Substitutions in a minibinder against an SDR family oxidoreductase

The target was an SDR family NAD(P)-dependent oxidoreductase from Actinomycetota, possibly a single domain of it.

Target sequence: MSTLEGKRIVVTGATRGLGRGFALGLAAAGARLVVNGTNAALAEQVTEEIRAAGGTAEPVVGSVTDDSLAERLITTCVERYGGVDSVVNNAGIVRDRTLMNMTPDEFDEVIAVNLRGTWSVSRHAARAMKATGGHLLQIFSNSGFTGSIGQTNYAASKAGVMGMLYAWDVELSRFNIRTNALWPIAETDMTQVVFDMAKKRSEETGKPVPSAADLGFGTPETIAPLVVYLCSDRASHLRSQLFTFNGRKLALWSHPKETWIERKESWTLDELDAAMRNSEEKVYVVPM

Starting binder: SKMEEKRKKFEELLEREGLTDEFKEIVSVIKNHPEQAKKIEALTGQPVTEKGMLDLAVDIEEYVGNESYALMILLQFLRPIKSYVQQ

Co-folded model of the target and the binder:
């Protein structure tokens, strides 16, 4: 029996890159897919690729920023397949710019897709899963924990997705609805520039160059197995877990916790200052 | 030299954007993992040193035609590698 035989899965942003790889991997494992993207031709192309391999898929074209489209993703899965077992909230964009130069439109666009879009799809999915249970798989990023230059909007959106995950785990677990998150470390369009330059140099010199995988970057194909596993019954014990995966490195992130606690009946300014000044063991030390 | 002047422009850009300490930390961390440092040098033609990674930024800028974008590409390339070697 295929690992995901009979599963009914919605993948957002499924027409290229990681999302395409996830959709193909899930379908190859026996799942029936709803494939979402904003480009109709690409959505049809992925759908036909799945069907040609013997799988089942339906395209739903539109943006997750449209709540009626988010609803249609779920209702298509219910109408065509009889329900929904998992959603992979992969749709996302980047609009990197340093804080001082970022525009409100660049900020709002990223929030609308990455954060509000994830909420919209998950809201409709949770309603459909209320009686049966299910799984909501989020895509996050270390940017939401540790930060990255130029990513005020992206980091906020991905930290927000993690905040929603924590709330949903508390709220939805009684309905047997799990949610987990994945930070996939994979090649991007921006990092591809470095590999394109290396390819050109290799062609000119005749010397081979290391691959992206050699440097720790995953591909849709090498990351997809974790997505398949997390959507399977074998992972039914996993909820509220935050994964890193690049196809080789598999890691879990802890949830935030207090690292130092002191209590007094009340605190004076001098007491607060004293506590913080002798605090190397208590305060995060920013590297010099 | 022209290379020294271009490298200095990226040093100034790092300082202006408040990124100098992060850049130095990334380079130091990766440099302490020789297998990965050798792969980066084989890929890019530049050693994993502060000078070498600034020279890489210059190479990227010559390829993309934009200093700020080149710096972003450099950092987006190096950050995941730092993460990979630390875990």
């Amino acid at each position: 029996m295929s690992t995901l035989e009979g599963k009914r899965i919605v993948v957002t942003g499924a027409t290229r890159g990681l999302g395409r790889g996830f959709a193909l991997g899930l379908a190859a494992a026996g799942a029936r897919l709803v494939v979402n993207g904003t480009n109709a031709a690409l959505a049809e192309q992925v759908t036909e690729e799945i069907r040609a391999a013997g799988g089942t898929a339906e395209p739903v074209v539109g943006s997750v920023t449209d709540d009626s489209l988010a609803e249609r993703l779920i209702t298509t899965c219910v109408e065509r397949y009889g329900g929904v077992d998992s959603v992979v909230n992969n749709a996302g964009i980047v609009r990197d710019r340093t804080l001082m130069n970022m525009t409100p439109d660049e900020f709002d666009e990223v929030i609308a897709v990455n954060l509000r879009g994830t909420w919209s799809v998950s809201r409709h999915a949770a309603r459909a899963m209320k009686a049966t249970g299910g799984h909501l798989l989020q895509i996050f990023s270390n940017s939401g924990f540790t930060g990255s230059i130029g990513q005020t909007n992206y980091a906020a959106s991905k930290a927000g997705v993690m905040g929603m995950l924590y709330a949903w785990d508390v709220e939805l677990s009684r309905f047997n609805i799990r949610t987990n998150a994945l930070w996939p470390i994979a090649e991007t369009d921006m990092t591809q520039v470095v590999f394109d330059m290396a390819k050109k140099r290799s062609e000119e010199t005749g010397k081979p160059v290391p691959s992206a995988a050699d440097l720790g970057f995953g591909t849709p194909e090498t990351i997809a197995p974790l997505v398949v596993y997390l959507c399977s019954d074998r992972a039914s014990h996993l909820r509220s877990q935050l994964f890193t995966f690049n196809g080789r490195k598999l890691a879990l992130w802890s949830h935030p916790k207090e690292t130092w606690i002191e209590r007094k009946e009340s605190w004076t300014l001098d007491e607060l200052d004293a506590a913080m000044r002798n605090s190397e063991e208590k305060v995060y030390v920013v590297p010099m | 030299s022209k290379m020294e002047e271009k490298r200095k422009k990226f040093e100034e850009l790092l300082e202006r954007e408040g990124l100098t300490d992060e850049f130095k930390e990334i380079v130091s961390v990766i440099k302490n993992h020789p297998e990965q440092a050798k792969k980066i040098e084989a890929l890019t033609g530049q050693p994993v040193t502060e000078k070498g990674m600034l020279d890489l930024a210059v190479d990227i800028e010559e390829y993309v035609g934009n200093e700020s974008y080149a710096l972003m590409i450099l950092l987006q390339f190096l950050r995941p590698i730092k993460s990979y070697v630390q875990q």

Every structure and binding outcome here was predicted by computation, and none was measured.

Round 1 tried L43->F in binder helix 3, and the design ranked about the same. The ring kept leucine's contacts with target F195, A198, V209 and P210 and added V194 and L215. Binder K39 lost contacts, possibly offsetting the gain. The starting design remained the baseline.

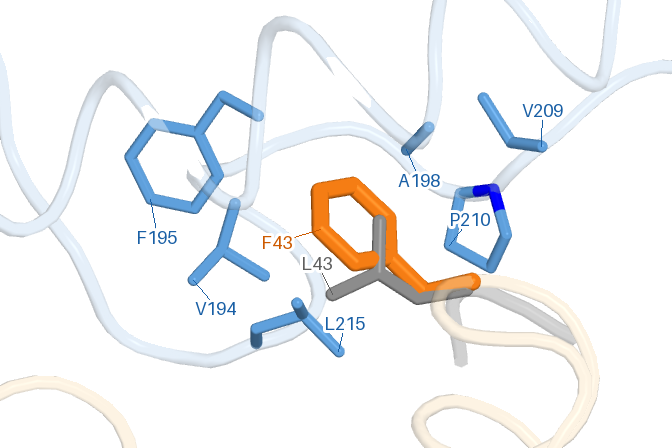
L43->F beside target F195, A198, V209 and P210, with the old side chain gray, the new one orange and target residues blue. Here and below, any dashes link polar atoms that lie close in one sampled model; a bond that most other predictions lack is treated as absent in the text.

In round 2, I73->V in helix 5 made no appreciable predicted difference and was set aside. Valine still reached target M190 and V193, suggesting that isoleucine's extra carbon was dispensable.

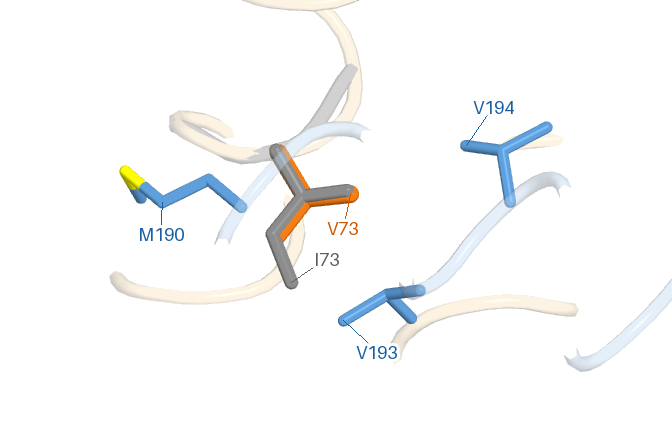
I73->V with target M190, V193 and V194, the old binder overlaid on the new pose.

Round 3 combined E22->A in helix 2 with K39->D in helix 3, for a predicted gain. Glutamate had made no steady contact, whereas the small, nonpolar alanine settled against target I149. Aspartate stayed beside target P210 and L215 but gave up lysine's hydrogen bond to the D214 backbone. Neither substitution could be credited alone, and both entered the baseline.

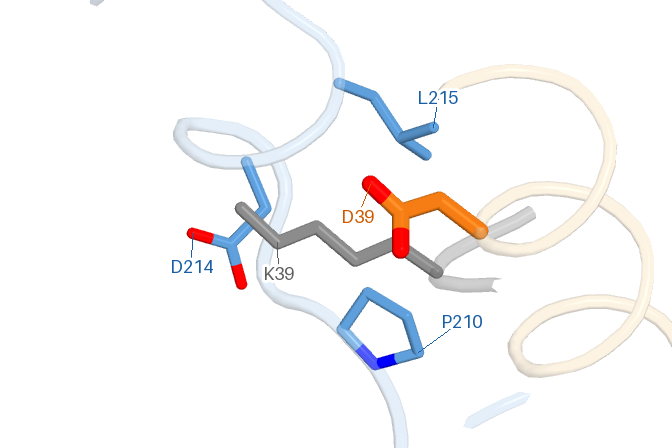
K39->D near target P210, D214 and L215.

Round 4 paired A42->L in helix 3 with M72->R in helix 5 and outperformed the baseline in silico. Leucine, like alanine, touched target P210 and hydrogen-bonded to R201 through its backbone. Arginine lay against target M190, as methionine had. These unchanged contacts did not explain the gain. Both substitutions were kept.

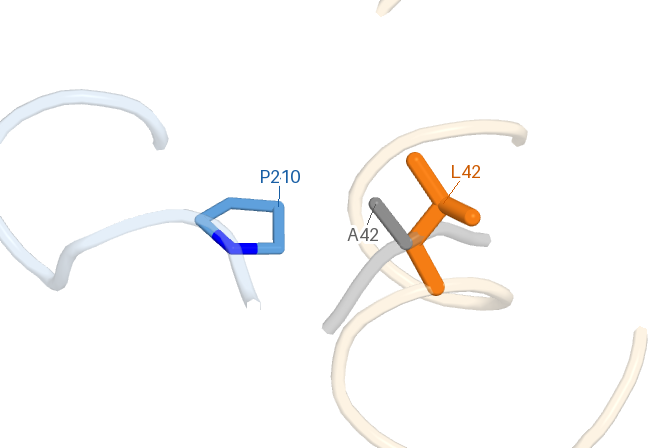
A42->L next to target P210.

With Y69->W and F77->V, both in helix 5, the modelled interface deteriorated in round 5. Tryptophan only grazed target M190, where tyrosine had rested. Valine touched target T191 and V194 but no longer reached F195, L215 or F217. Either loss of hydrophobic contact could have been responsible, and the pair was dropped.

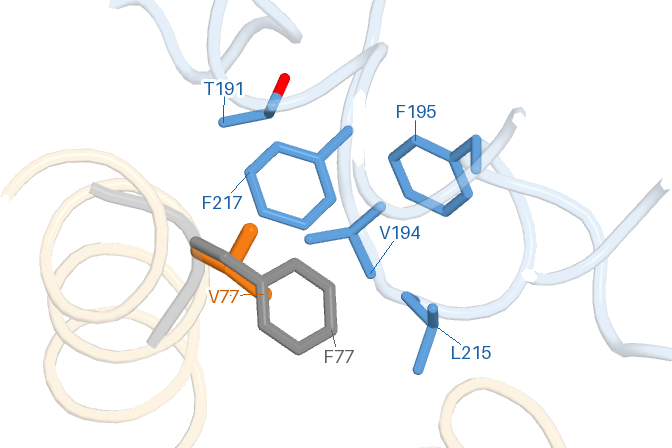
F77->V among target T191, V194, F195, L215 and F217.

Round 6 tested F77->Y alone, which ranked worse and was discarded. Tyrosine met the same target residues as phenylalanine: V194, F195, L215 and F217. Its hydroxyl was probably costly to bury in such nonpolar surroundings.

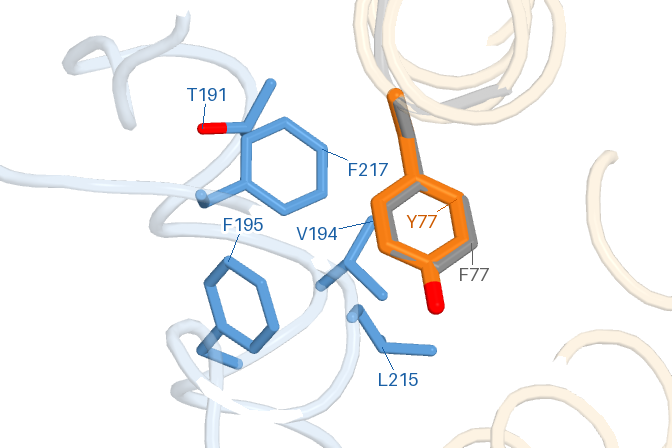
F77->Y facing target V194, F195, L215 and F217.

Round 7 brought A22->M in helix 2 and I73->W in helix 5, with a large predicted loss. Methionine kept target I149 and added D96, while tryptophan retained M190 and V193. Elsewhere, binder E25 lost its hydrogen bond to the target I149 backbone, and binder L19 and Y69 parted from target D96 and M190, respectively. The added bulk may have displaced these neighbours. Neither substitution was retained.

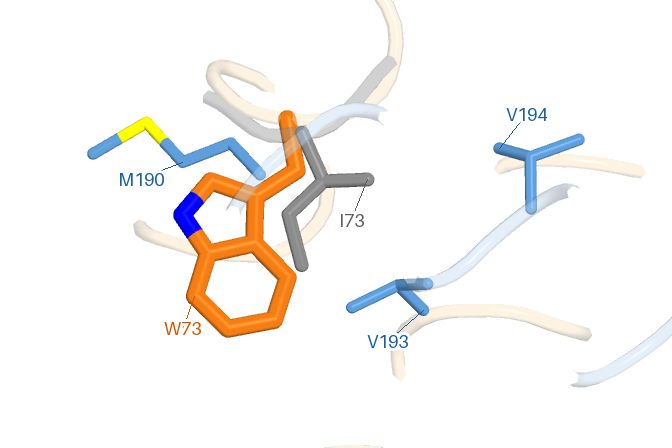
I73->W alongside target M190, V193 and V194.

In round 8, D59->M in helix 4 plus R72->W in helix 5 underperformed in silico. Methionine engaged target M197, which aspartate had only brushed, and position 72 left target M190 for D96, R97 and G150. A large aromatic ring may have suited that charged loop poorly, though its effect was not isolated. The baseline stood.

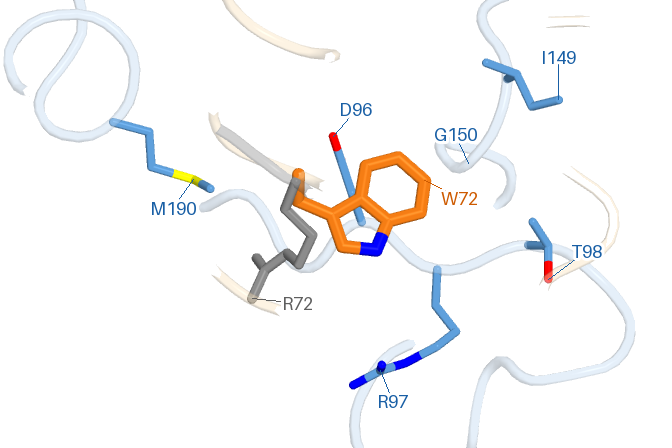
R72->W with target D96, R97, G150 and M190, the old binder overlaid on the new pose.

Round 9, K82->G in helix 5, left the ranking essentially unchanged. Lysine's hydrogen bond to target S148 disappeared with nothing in its place, so it probably contributed little. The baseline kept lysine.

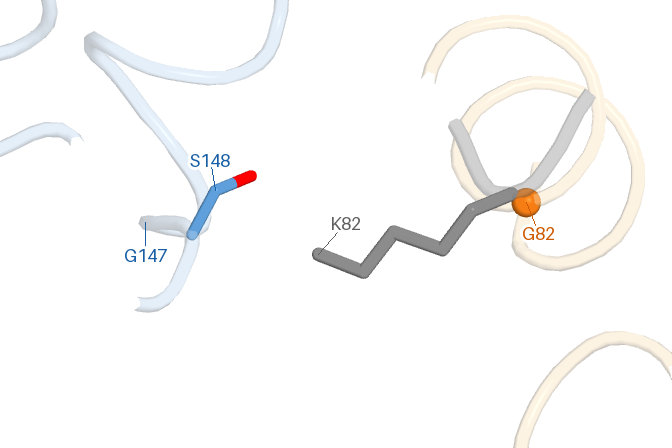
K82->G near target G147 and S148.

Round 10 introduced Y84->I in helix 5, and the modelled interface improved. Isoleucine preserved tyrosine's contact with target G216 and also met I185. A compact, branched hydrocarbon plausibly fitted that nonpolar strand residue better. This design became the baseline.

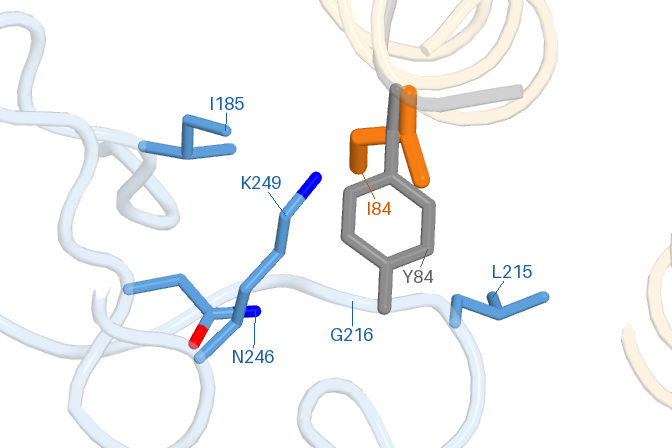
Y84->I beside target I185, G216 and K249.

After T44->Q in helix 3, the round 11 design was expected to be a weaker binder. Threonine's backbone had hydrogen-bonded to target R201. Glutamine instead leaned on target V194 and bonded to its backbone. The exchange, perhaps with the cost of ordering a longer side chain, seemed unfavourable, and threonine stayed.

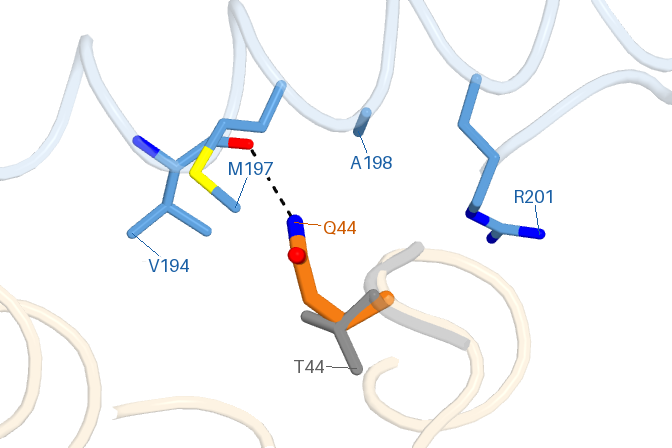
T44->Q with target V194, M197, A198 and R201.

Round 12 tried L42->V in helix 3, which ranked level with the baseline and was not adopted. Both side chains touched target P210, and valine's backbone also hydrogen-bonded to R201. Either aliphatic residue appeared adequate here.

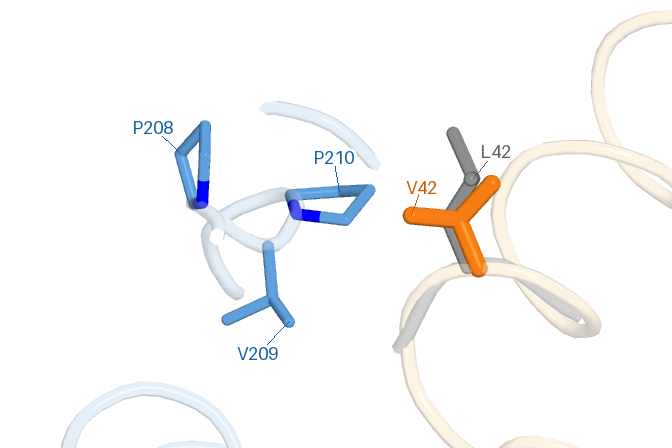
L42->V along target P208, V209 and P210.

In round 13, R79->Y in helix 5 produced a predicted loss. Tyrosine kept the hydrogen bond to the target I149 backbone and the contact with Q151, but lost arginine's salt bridge to D96 and hydrogen bond to S148. A neutral ring apparently could not replace a charged group able to link these polar loops. Arginine was retained.

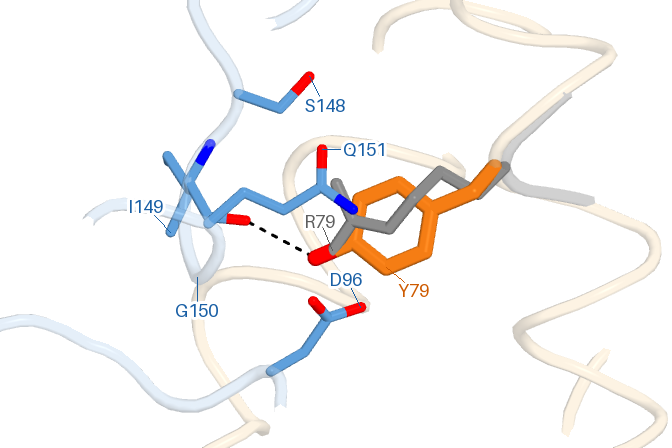
R79->Y amid target D96, S148, I149 and Q151.

Round 14 joined D21->N in helix 2 to F77->N in helix 5 and ranked far worse. Position 21 only skimmed the target before and after. At 77, asparagine hydrogen-bonded to the target M190 backbone and touched T191 and V194, but abandoned F195 and L215. Losing the ring was the likelier cause, in line with the earlier variants there, although the pairing left this unproven. Both were rejected.

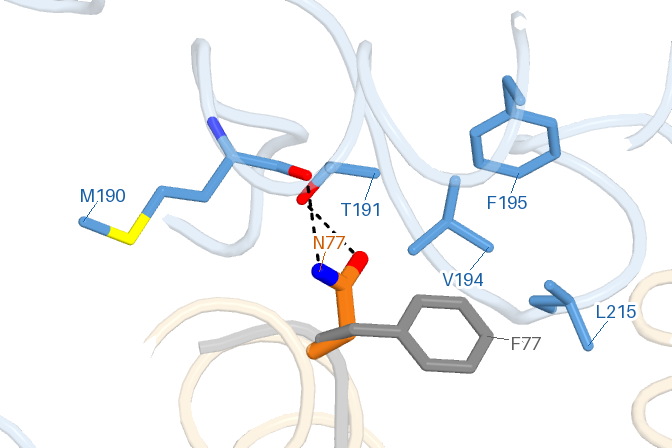
F77->N among target M190, T191, V194, F195 and L215.

In round 15, I60->V in helix 4 with I81->D in helix 5 underperformed heavily in silico. Valine maintained the contact with target M197, while position 81 moved from target F217 to W183. The pose shifted, and binder G18, K82 and S83 lost hydrogen bonds to target T98, S148 and N142, respectively. A charge at a hydrophobic contact may have driven the shift, but the substitutions were not tested separately. Neither was carried forward.

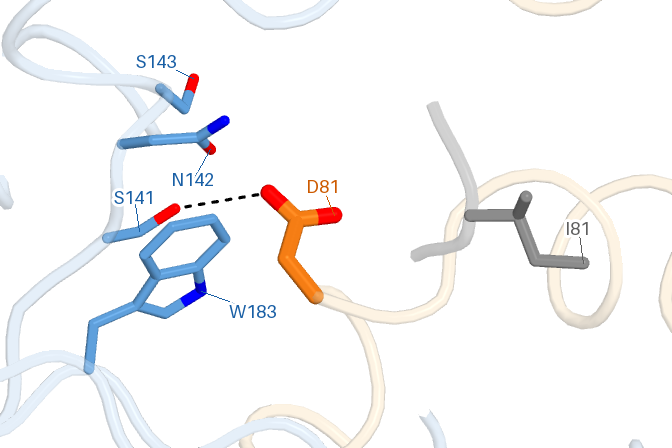
I81->D near target N142 and W183, the old binder overlaid on the new pose.

The best design was therefore that of round 10, carrying E22->A, K39->D, A42->L, M72->R and Y84->I. It ranked far better than the start, and its interface was predicted with confidence.

Final binder: SKMEEKRKKFEELLEREGLTDAFKEIVSVIKNHPEQAKDIELLTGQPVTEKGMLDLAVDIEEYVGNESYALRILLQFLRPIKSIVQQ

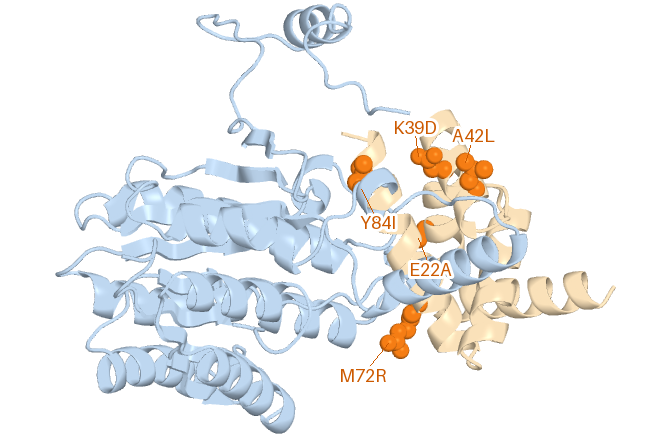
The final complex, with the target pale blue, the binder pale orange and side chains changed from the start as orange spheres.

Overall, the predictions favoured a hydrophobic interface centred on binder helix 5. This meant phenylalanine at 77 against target V194, F195 and L215, isoleucine at 81 against F217, isoleucine at 84 against I185, and isoleucine or valine at 73 against M190 and V193. In helix 3, leucine or valine served at 42, and leucine or phenylalanine at 43. Among polar contacts, the models preferred arginine at 79, paired with target D96, and threonine at 44, whose backbone bonded to target R201. Binder A22 with D39, and L42 with R72, were supported only as pairs.

The predictions disfavoured tyrosine at 77 or 79 and glutamine at 44. On the less direct evidence of paired substitutions, they also argued against a small residue at 77, a negative charge at 81, and tryptophan at 69, 72 or 73 around target M190.